# A helical minibinder against PLEKHJ1

A tryptophan in a loop is the most distinctive residue of this site on pleckstrin homology domain-containing family J member 1 (PLEKHJ1), the target of a 70-residue minibinder. Every structure and binding outcome described here was computed, and none was measured.

Target sequence: MRYNEKELRALSRQPAEMAAELGMRGPKKGSVVKRRLVKLVVNFLFYFRTDEAEPLGALLLERCRVSQEEPSAFSISFLEDPERKYHFECCGQEQCQAWVEALRRARWGSDSLEVMSICGKASSSTGMRSRR

Starting binder: ESIPEKLERIREVLASPNDPSLEEYANHYRIAMIVMKMAAERGDDESFAEADSLREKLLEKIKEKIKGYQ

The two are predicted to dock like this:
């Protein structure tokens, strides 16, 4: 049974856990930063043209690293495909930090080193630290 | 809704013969994350471990739904 883009588009219409218009640049060499509506829905990050309801694409936040590159910019890279790196620009440091924290929480189970900061309880990060 | 009730709903989705949608799997993934947070706050290691196991099964179903490009 093959994946159906219809179901992914339906998921993109659900209320976002976090959404904002951000600068975004994909991994393709020569790509430029463009304004995108970016929506976090569960463990998916959808991105849209700002005037369209259908998503341009989606990232499954699994086995990925979320890095704050600058005070107001972050990136998402994927452990199994390091060249697949997406860059995002926020309007300020507070927005950037909020996005980084939300994305790290959404990718639960991807990288055990970051699980403790998501929970806020270093001593209670049970099971997650020993999963690998 | 209590932790046991949330866990039962997740088990039902994973056991369903009716080919749950991507939305259904994703929504229950969110519920599993909520249970993990609740269980961690209460020190309920058993519920946390079960929710984490169910979360991984839901993730596999999600990955199956989005695979298929060749």

The binder's second and third helices faced that tryptophan, Trp108, and a nonpolar patch formed by target Leu8, Leu11, Val42, Phe44 and Leu60. Each mutant was made from the baseline, meaning the best design so far, and compared with it. Substitutions always refer to the binder.

## 1. Leu22→His

Leu22, in helix 2, packed against target Glu7, Leu8, Leu11 and Phe44. With histidine in its place, predicted binding weakened sharply. No reliable pose emerged, perhaps because a polar ring suited this largely hydrocarbon surface poorly.

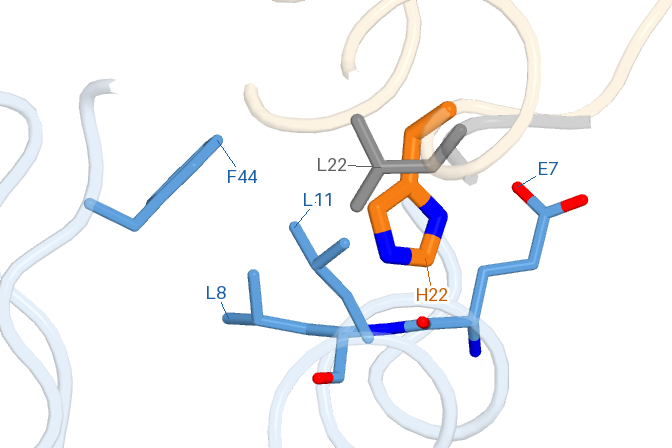
Leu22→His beside target Glu7, Leu8, Leu11 and Phe44, with the old side chain gray, the new one orange and target residues blue. These views use one predicted model apiece and draw its polar contacts as dashes; some don't hold up in repeat predictions, and the text doesn't count them.

## 2. Tyr29→Asn

Tyr29, also in helix 2, lay against target Val42 and Asn43. The computed verdict on asparagine was a severely impaired binder. The complex could not be modelled with confidence, and the short amide probably could not cover the surface that the ring had.

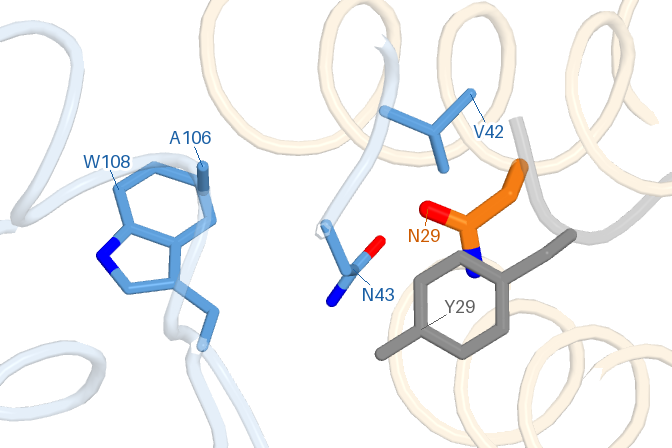
Tyr29→Asn with target Val42, Asn43, Ala106 and Trp108.

## 3. Met33→Arg and Ala40→Tyr

In helix 2, Met33 touched target Trp108, while Ala40 had no steady partner. Compared with the baseline, the pair was predicted to reduce affinity. Arg33 met Ala106 and Trp108, and Tyr40 reached Cys119, but the binder shifted and its Arg30 lost a salt bridge to target Glu17. The added charge may have been unwelcome, though neither substitution was isolated.

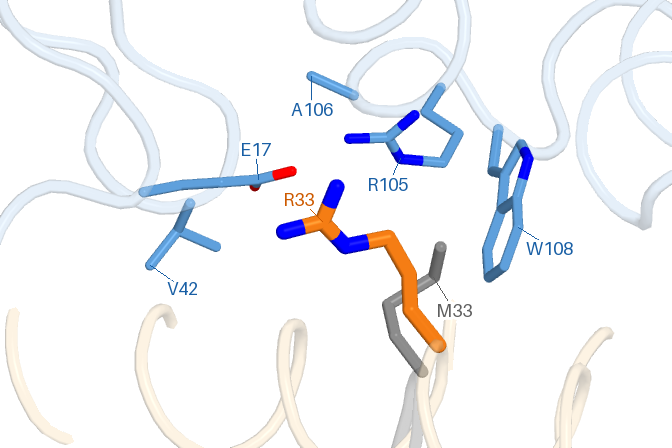
Met33→Arg with target Val42, Arg105, Ala106 and Trp108.

## 4. Ala40→Asp and Glu56→Asp

Neither Ala40 nor Glu56, in helix 3, held a steady contact. Aspartate at both was expected to weaken the complex. Asp40 formed a salt bridge with target Arg131, and Asp56 remained unengaged. The contacts did not explain the loss, although aspartate's low helix propensity could have contributed.

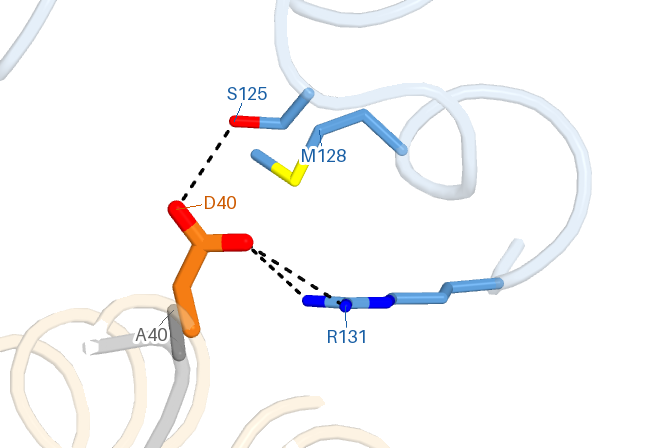
Ala40→Asp with target Ser125, Met128 and Arg131.

## 5. Met36→Glu and Lys65→Val

Met36, in helix 2, rested on target Trp108, and Lys65, in helix 3, formed a salt bridge with Glu7. When both were replaced, modelled binding fell steeply. No dependable pose remained. A carboxylate beside the indole, the loss of an ion pair, or both could have been responsible.

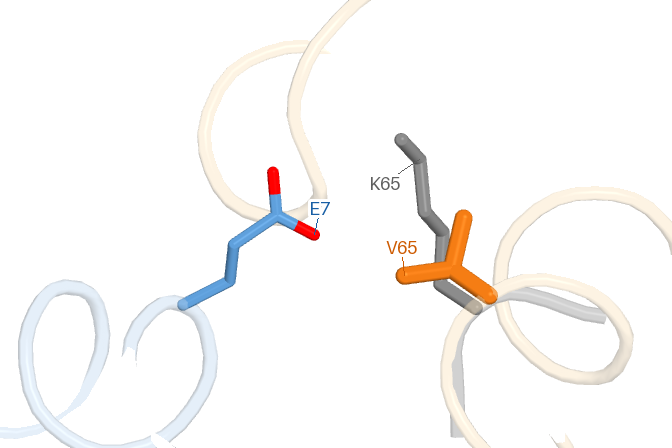
Lys65→Val with target Glu7.

## 6. Tyr69→Trp

Tyr69, at the end of helix 3, packed against target Glu5. The tryptophan mutant was predicted to be a roughly equivalent binder. Its ring lay against Leu8, Gly57 and Ala58 instead, suggesting room for either aromatic residue. The baseline kept tyrosine.

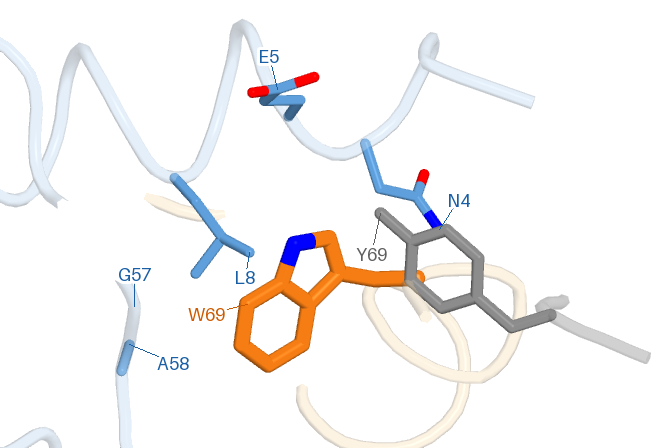
Tyr69→Trp with target Glu5, Leu8, Gly57 and Ala58.

## 7. Leu59→Phe

Leu59, midway along helix 3, touched target Leu60 and Glu62. Phenylalanine was predicted to lower affinity far below the baseline. It added contacts with Asn43 and Trp108, but the pose moved, separating binder Leu22 from Phe44, Glu23 from Leu11 and Lys63 from Glu62. The larger ring seemed to act as a wedge.

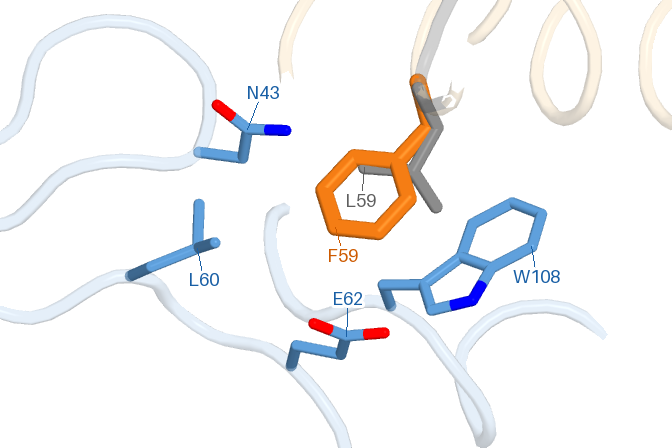
Leu59→Phe with target Asn43, Leu60, Glu62 and Trp108.

## 8. Gly68→Ala

Gly68, late in helix 3, only grazed target Arg2 and Tyr3. Alanine was expected to weaken the complex greatly. It brushed Asn4 in a shifted pose, where binder Glu23 left Ala10 and Ile66 left Leu60. The methyl group may have prevented a close backbone approach, but such faint contacts left the cause uncertain.

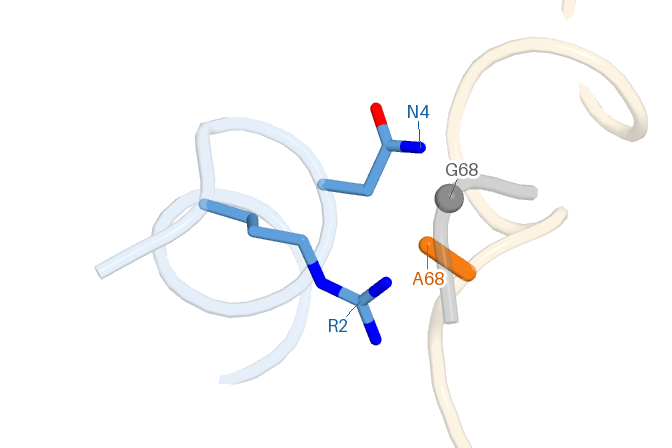
Gly68→Ala with target Arg2 and Asn4.

## 9. Leu22→Phe and Asp45→Tyr

Leu22 sat against target Glu7, Leu8, Leu11 and Phe44, whereas Asp45, early in helix 3, had no regular partner. With aromatic residues at both positions, predicted binding dropped sharply. No trustworthy pose was found. Crowding at position 22 was plausible, but could not be separated from an effect of Tyr45.

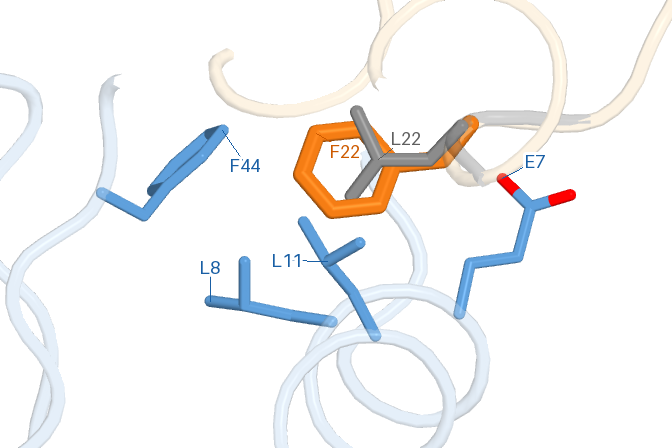
Leu22→Phe with target Glu7, Leu8, Leu11 and Phe44.

## 10. Ala26→Val and Ala40→Tyr

Ala26, in helix 2, touched target Leu11 and Val42, and Ala40 was unengaged. The computed verdict was an improved binder, which became the baseline. Val26 kept both contacts and reached Phe44, probably filling a small nonpolar gap. Tyr40 packed against Arg131 and hydrogen-bonded to it. Tyr40 had also appeared in the weaker mutant 3, so the credit could be given only to the pair.

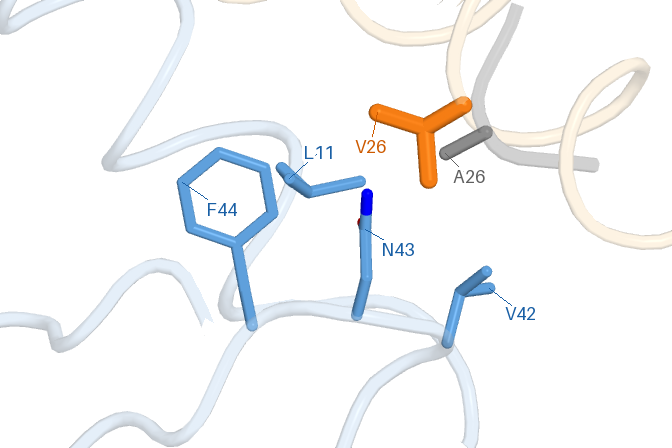
Ala26→Val with target Leu11, Val42, Asn43 and Phe44.

## 11. Glu23→Ile and Met33→Leu

In the new baseline, Glu23 of helix 2 packed against target Ala10 and Leu11 and hydrogen-bonded to Gln14, while Met33 touched Ala106. The double substitution was predicted to reduce affinity greatly. It gave no credible pose. Isoleucine could not supply the hydrogen bond, and branched leucine may have fitted less readily than flexible methionine.

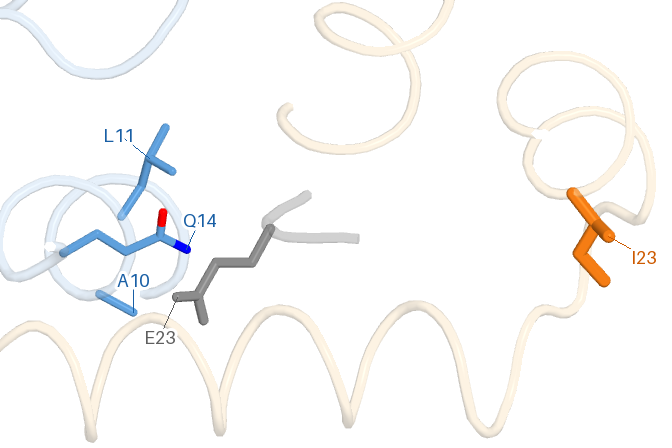
Glu23→Ile with target Ala10, Leu11 and Gln14.

## 12. Tyr29→Asn and Arg55→Ala

Tyr29 still covered target Val42 and Asn43, and Arg55, in helix 3, lightly touched Trp108. Shortening both was expected to leave a much weaker complex. The binder moved, with Asn29 scarcely reaching Asn43 and Ala55 making no steady contact. Mutant 2 suggested that losing the tyrosine could suffice, leaving the arginine's contribution unresolved.

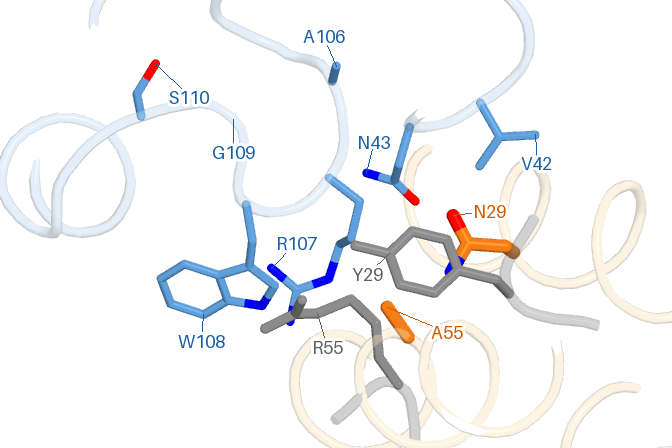
Tyr29→Asn and Arg55→Ala with target Val42, Asn43 and Trp108.

## 13. Leu22→Phe and Glu23→Ser

Leu22 now packed against target Glu7, Leu8 and Leu11, with a backbone hydrogen bond to Glu7. Glu23 contacted Ala10, Leu11 and Gln14. When both were changed, modelled binding weakened markedly. In an altered pose, Phe22 gained Phe44 but lost Leu8 and the hydrogen bond, binder Val26 left Phe44, and Ser23 had no steady partner. The ring may have displaced the helix, while serine was probably too short to reach.

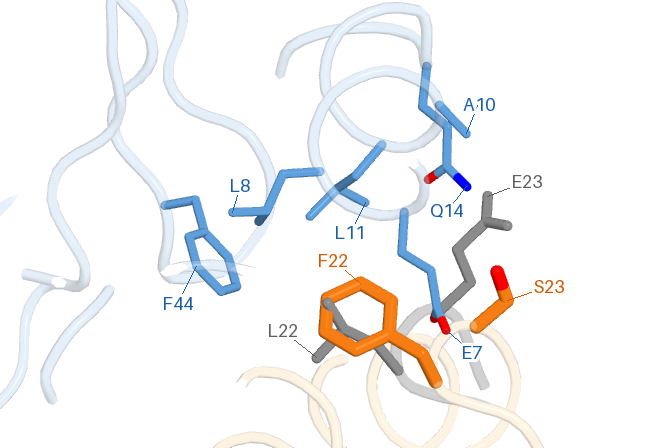
Leu22→Phe and Glu23→Ser with target Glu7, Leu8, Leu11, Gln14 and Phe44.

## 14. Leu22→Phe and Glu56→Asp

Leu22 held the same contacts with target Glu7, Leu8 and Leu11, and Glu56 had no steady ones. This mutant was predicted to be a far poorer binder. Its placement was unreliable. Phe22 had now fared badly with three different companions, which implicated the ring without isolating it.

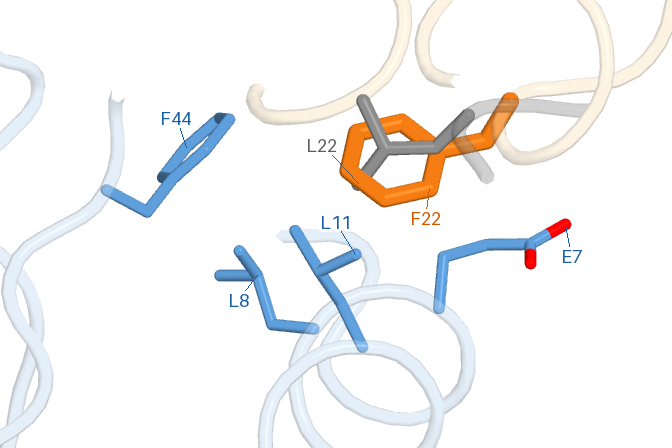
Leu22→Phe with target Glu7, Leu8, Leu11 and Phe44.

## 15. Asp52→Tyr

Asp52, in helix 3, made no lasting contact with the target. Compared with the baseline, tyrosine was predicted to enhance affinity, and it was carried forward. Its ring packed against Gly109, Val115 and Cys119, probably covering nonpolar surface that a short, charged side chain could not use. The pose adjusted, so that binder Tyr40 hydrogen-bonded to Glu114 and Asn27 to Gln14, while Glu23 left Ala10 and Leu11.

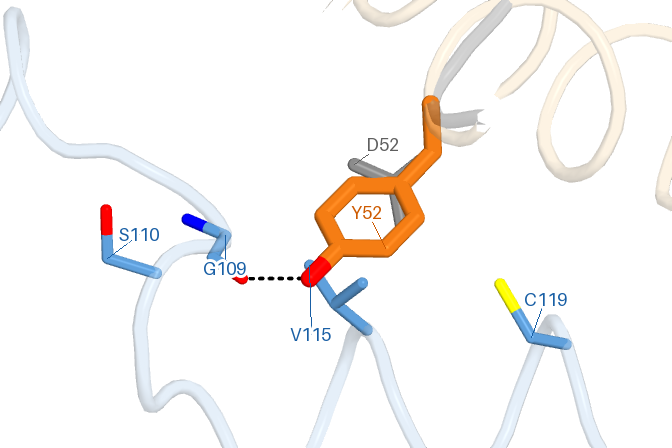
Asp52→Tyr with target Gly109, Ser110, Val115 and Cys119.

## 16. Leu22→Gln and Arg55→Thr

In this baseline, Leu22 touched target Glu7, Leu8 and Phe44, and Arg55 hydrogen-bonded to the Trp108 backbone. Replacing both was expected to weaken the complex severely. Gln22 hydrogen-bonded to Glu7 and Leu11 but left Leu8 and Phe44, Thr55 had no steady contact, and binder Glu23 lost Gln14. The new polar bonds apparently did not repay the losses, which could have stemmed from either substitution.

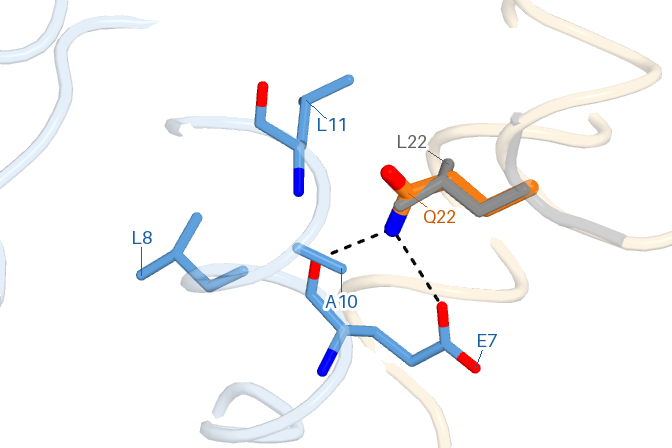
Leu22→Gln with target Glu7, Leu8, Ala10 and Leu11.

## 17. Arg30→Ile

Arg30, in helix 2, packed against target Val42 and no longer formed its original salt bridge with Glu17. With isoleucine there, predicted binding fell steeply. No convincing pose resulted. The lone packing contact did not explain this, though a β-branched residue may have fitted badly, or the positive charge may still have helped near Glu17.

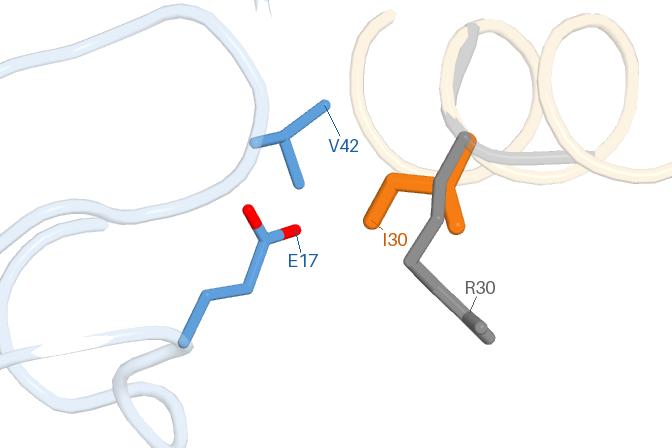
Arg30→Ile with target Glu17 and Val42.

## 18. Leu22→Ile

Leu22 packed against target Glu7, Leu8 and Phe44, its backbone hydrogen-bonded to Glu7. The computed verdict on isoleucine was an essentially equivalent binder. Ile22 lost Phe44 but kept the other contacts, suggesting that aliphatic character and size mattered more than exact branching. Leucine was retained.

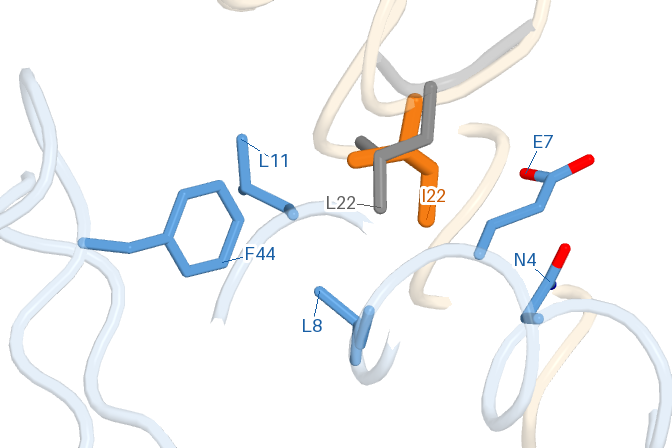
Leu22→Ile with target Glu7, Leu8, Leu11 and Phe44.

## What the predictions favored

The best design was mutant 15, carrying Ala26→Val, Ala40→Tyr and Asp52→Tyr. Its interface was modelled with confidence, and it was predicted to bind far better than the starting design.

Final binder: ESIPEKLERIREVLASPNDPSLEEYVNHYRIAMIVMKMAYERGDDESFAEAYSLREKLLEKIKEKIKGYQ

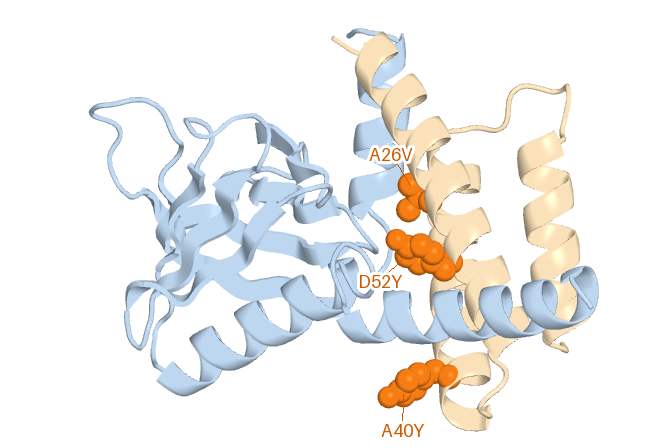
The final complex, with the target pale blue, the binder pale orange and side chains that differ from the start as orange spheres.

On the target's nonpolar patch, the predictions favored closely fitted aliphatic side chains: leucine or isoleucine at binder position 22, valine at 26 (tested only with Tyr40), and leucine at 59. Binder Ile62 and Ile66, never varied, covered target Phe44 and Leu60.

Around target Trp108 and the helix bearing Val115, Ile118 and Cys119, aromatic bulk was favored. Binder Met33, Met36, Tyr40 and Phe48 lay against the tryptophan, and Tyr52 gave the only gain traceable to a single substitution. Elsewhere, the models supported keeping Tyr29, Arg30 and Gly68, and accepted tyrosine or tryptophan at 69. Glu23 and Arg55 supplied hydrogen bonds, though neither was tested alone.

The predictions argued against polar or aromatic residues at 22, a ring at 59, asparagine at 29, isoleucine at 30 and even a methyl group at 68. Charges at 33, 36 and 40 also appeared only in weaker mutants, each alongside a second substitution. Overall, the models favored covering unused nonpolar surface while preserving the fit of the existing core.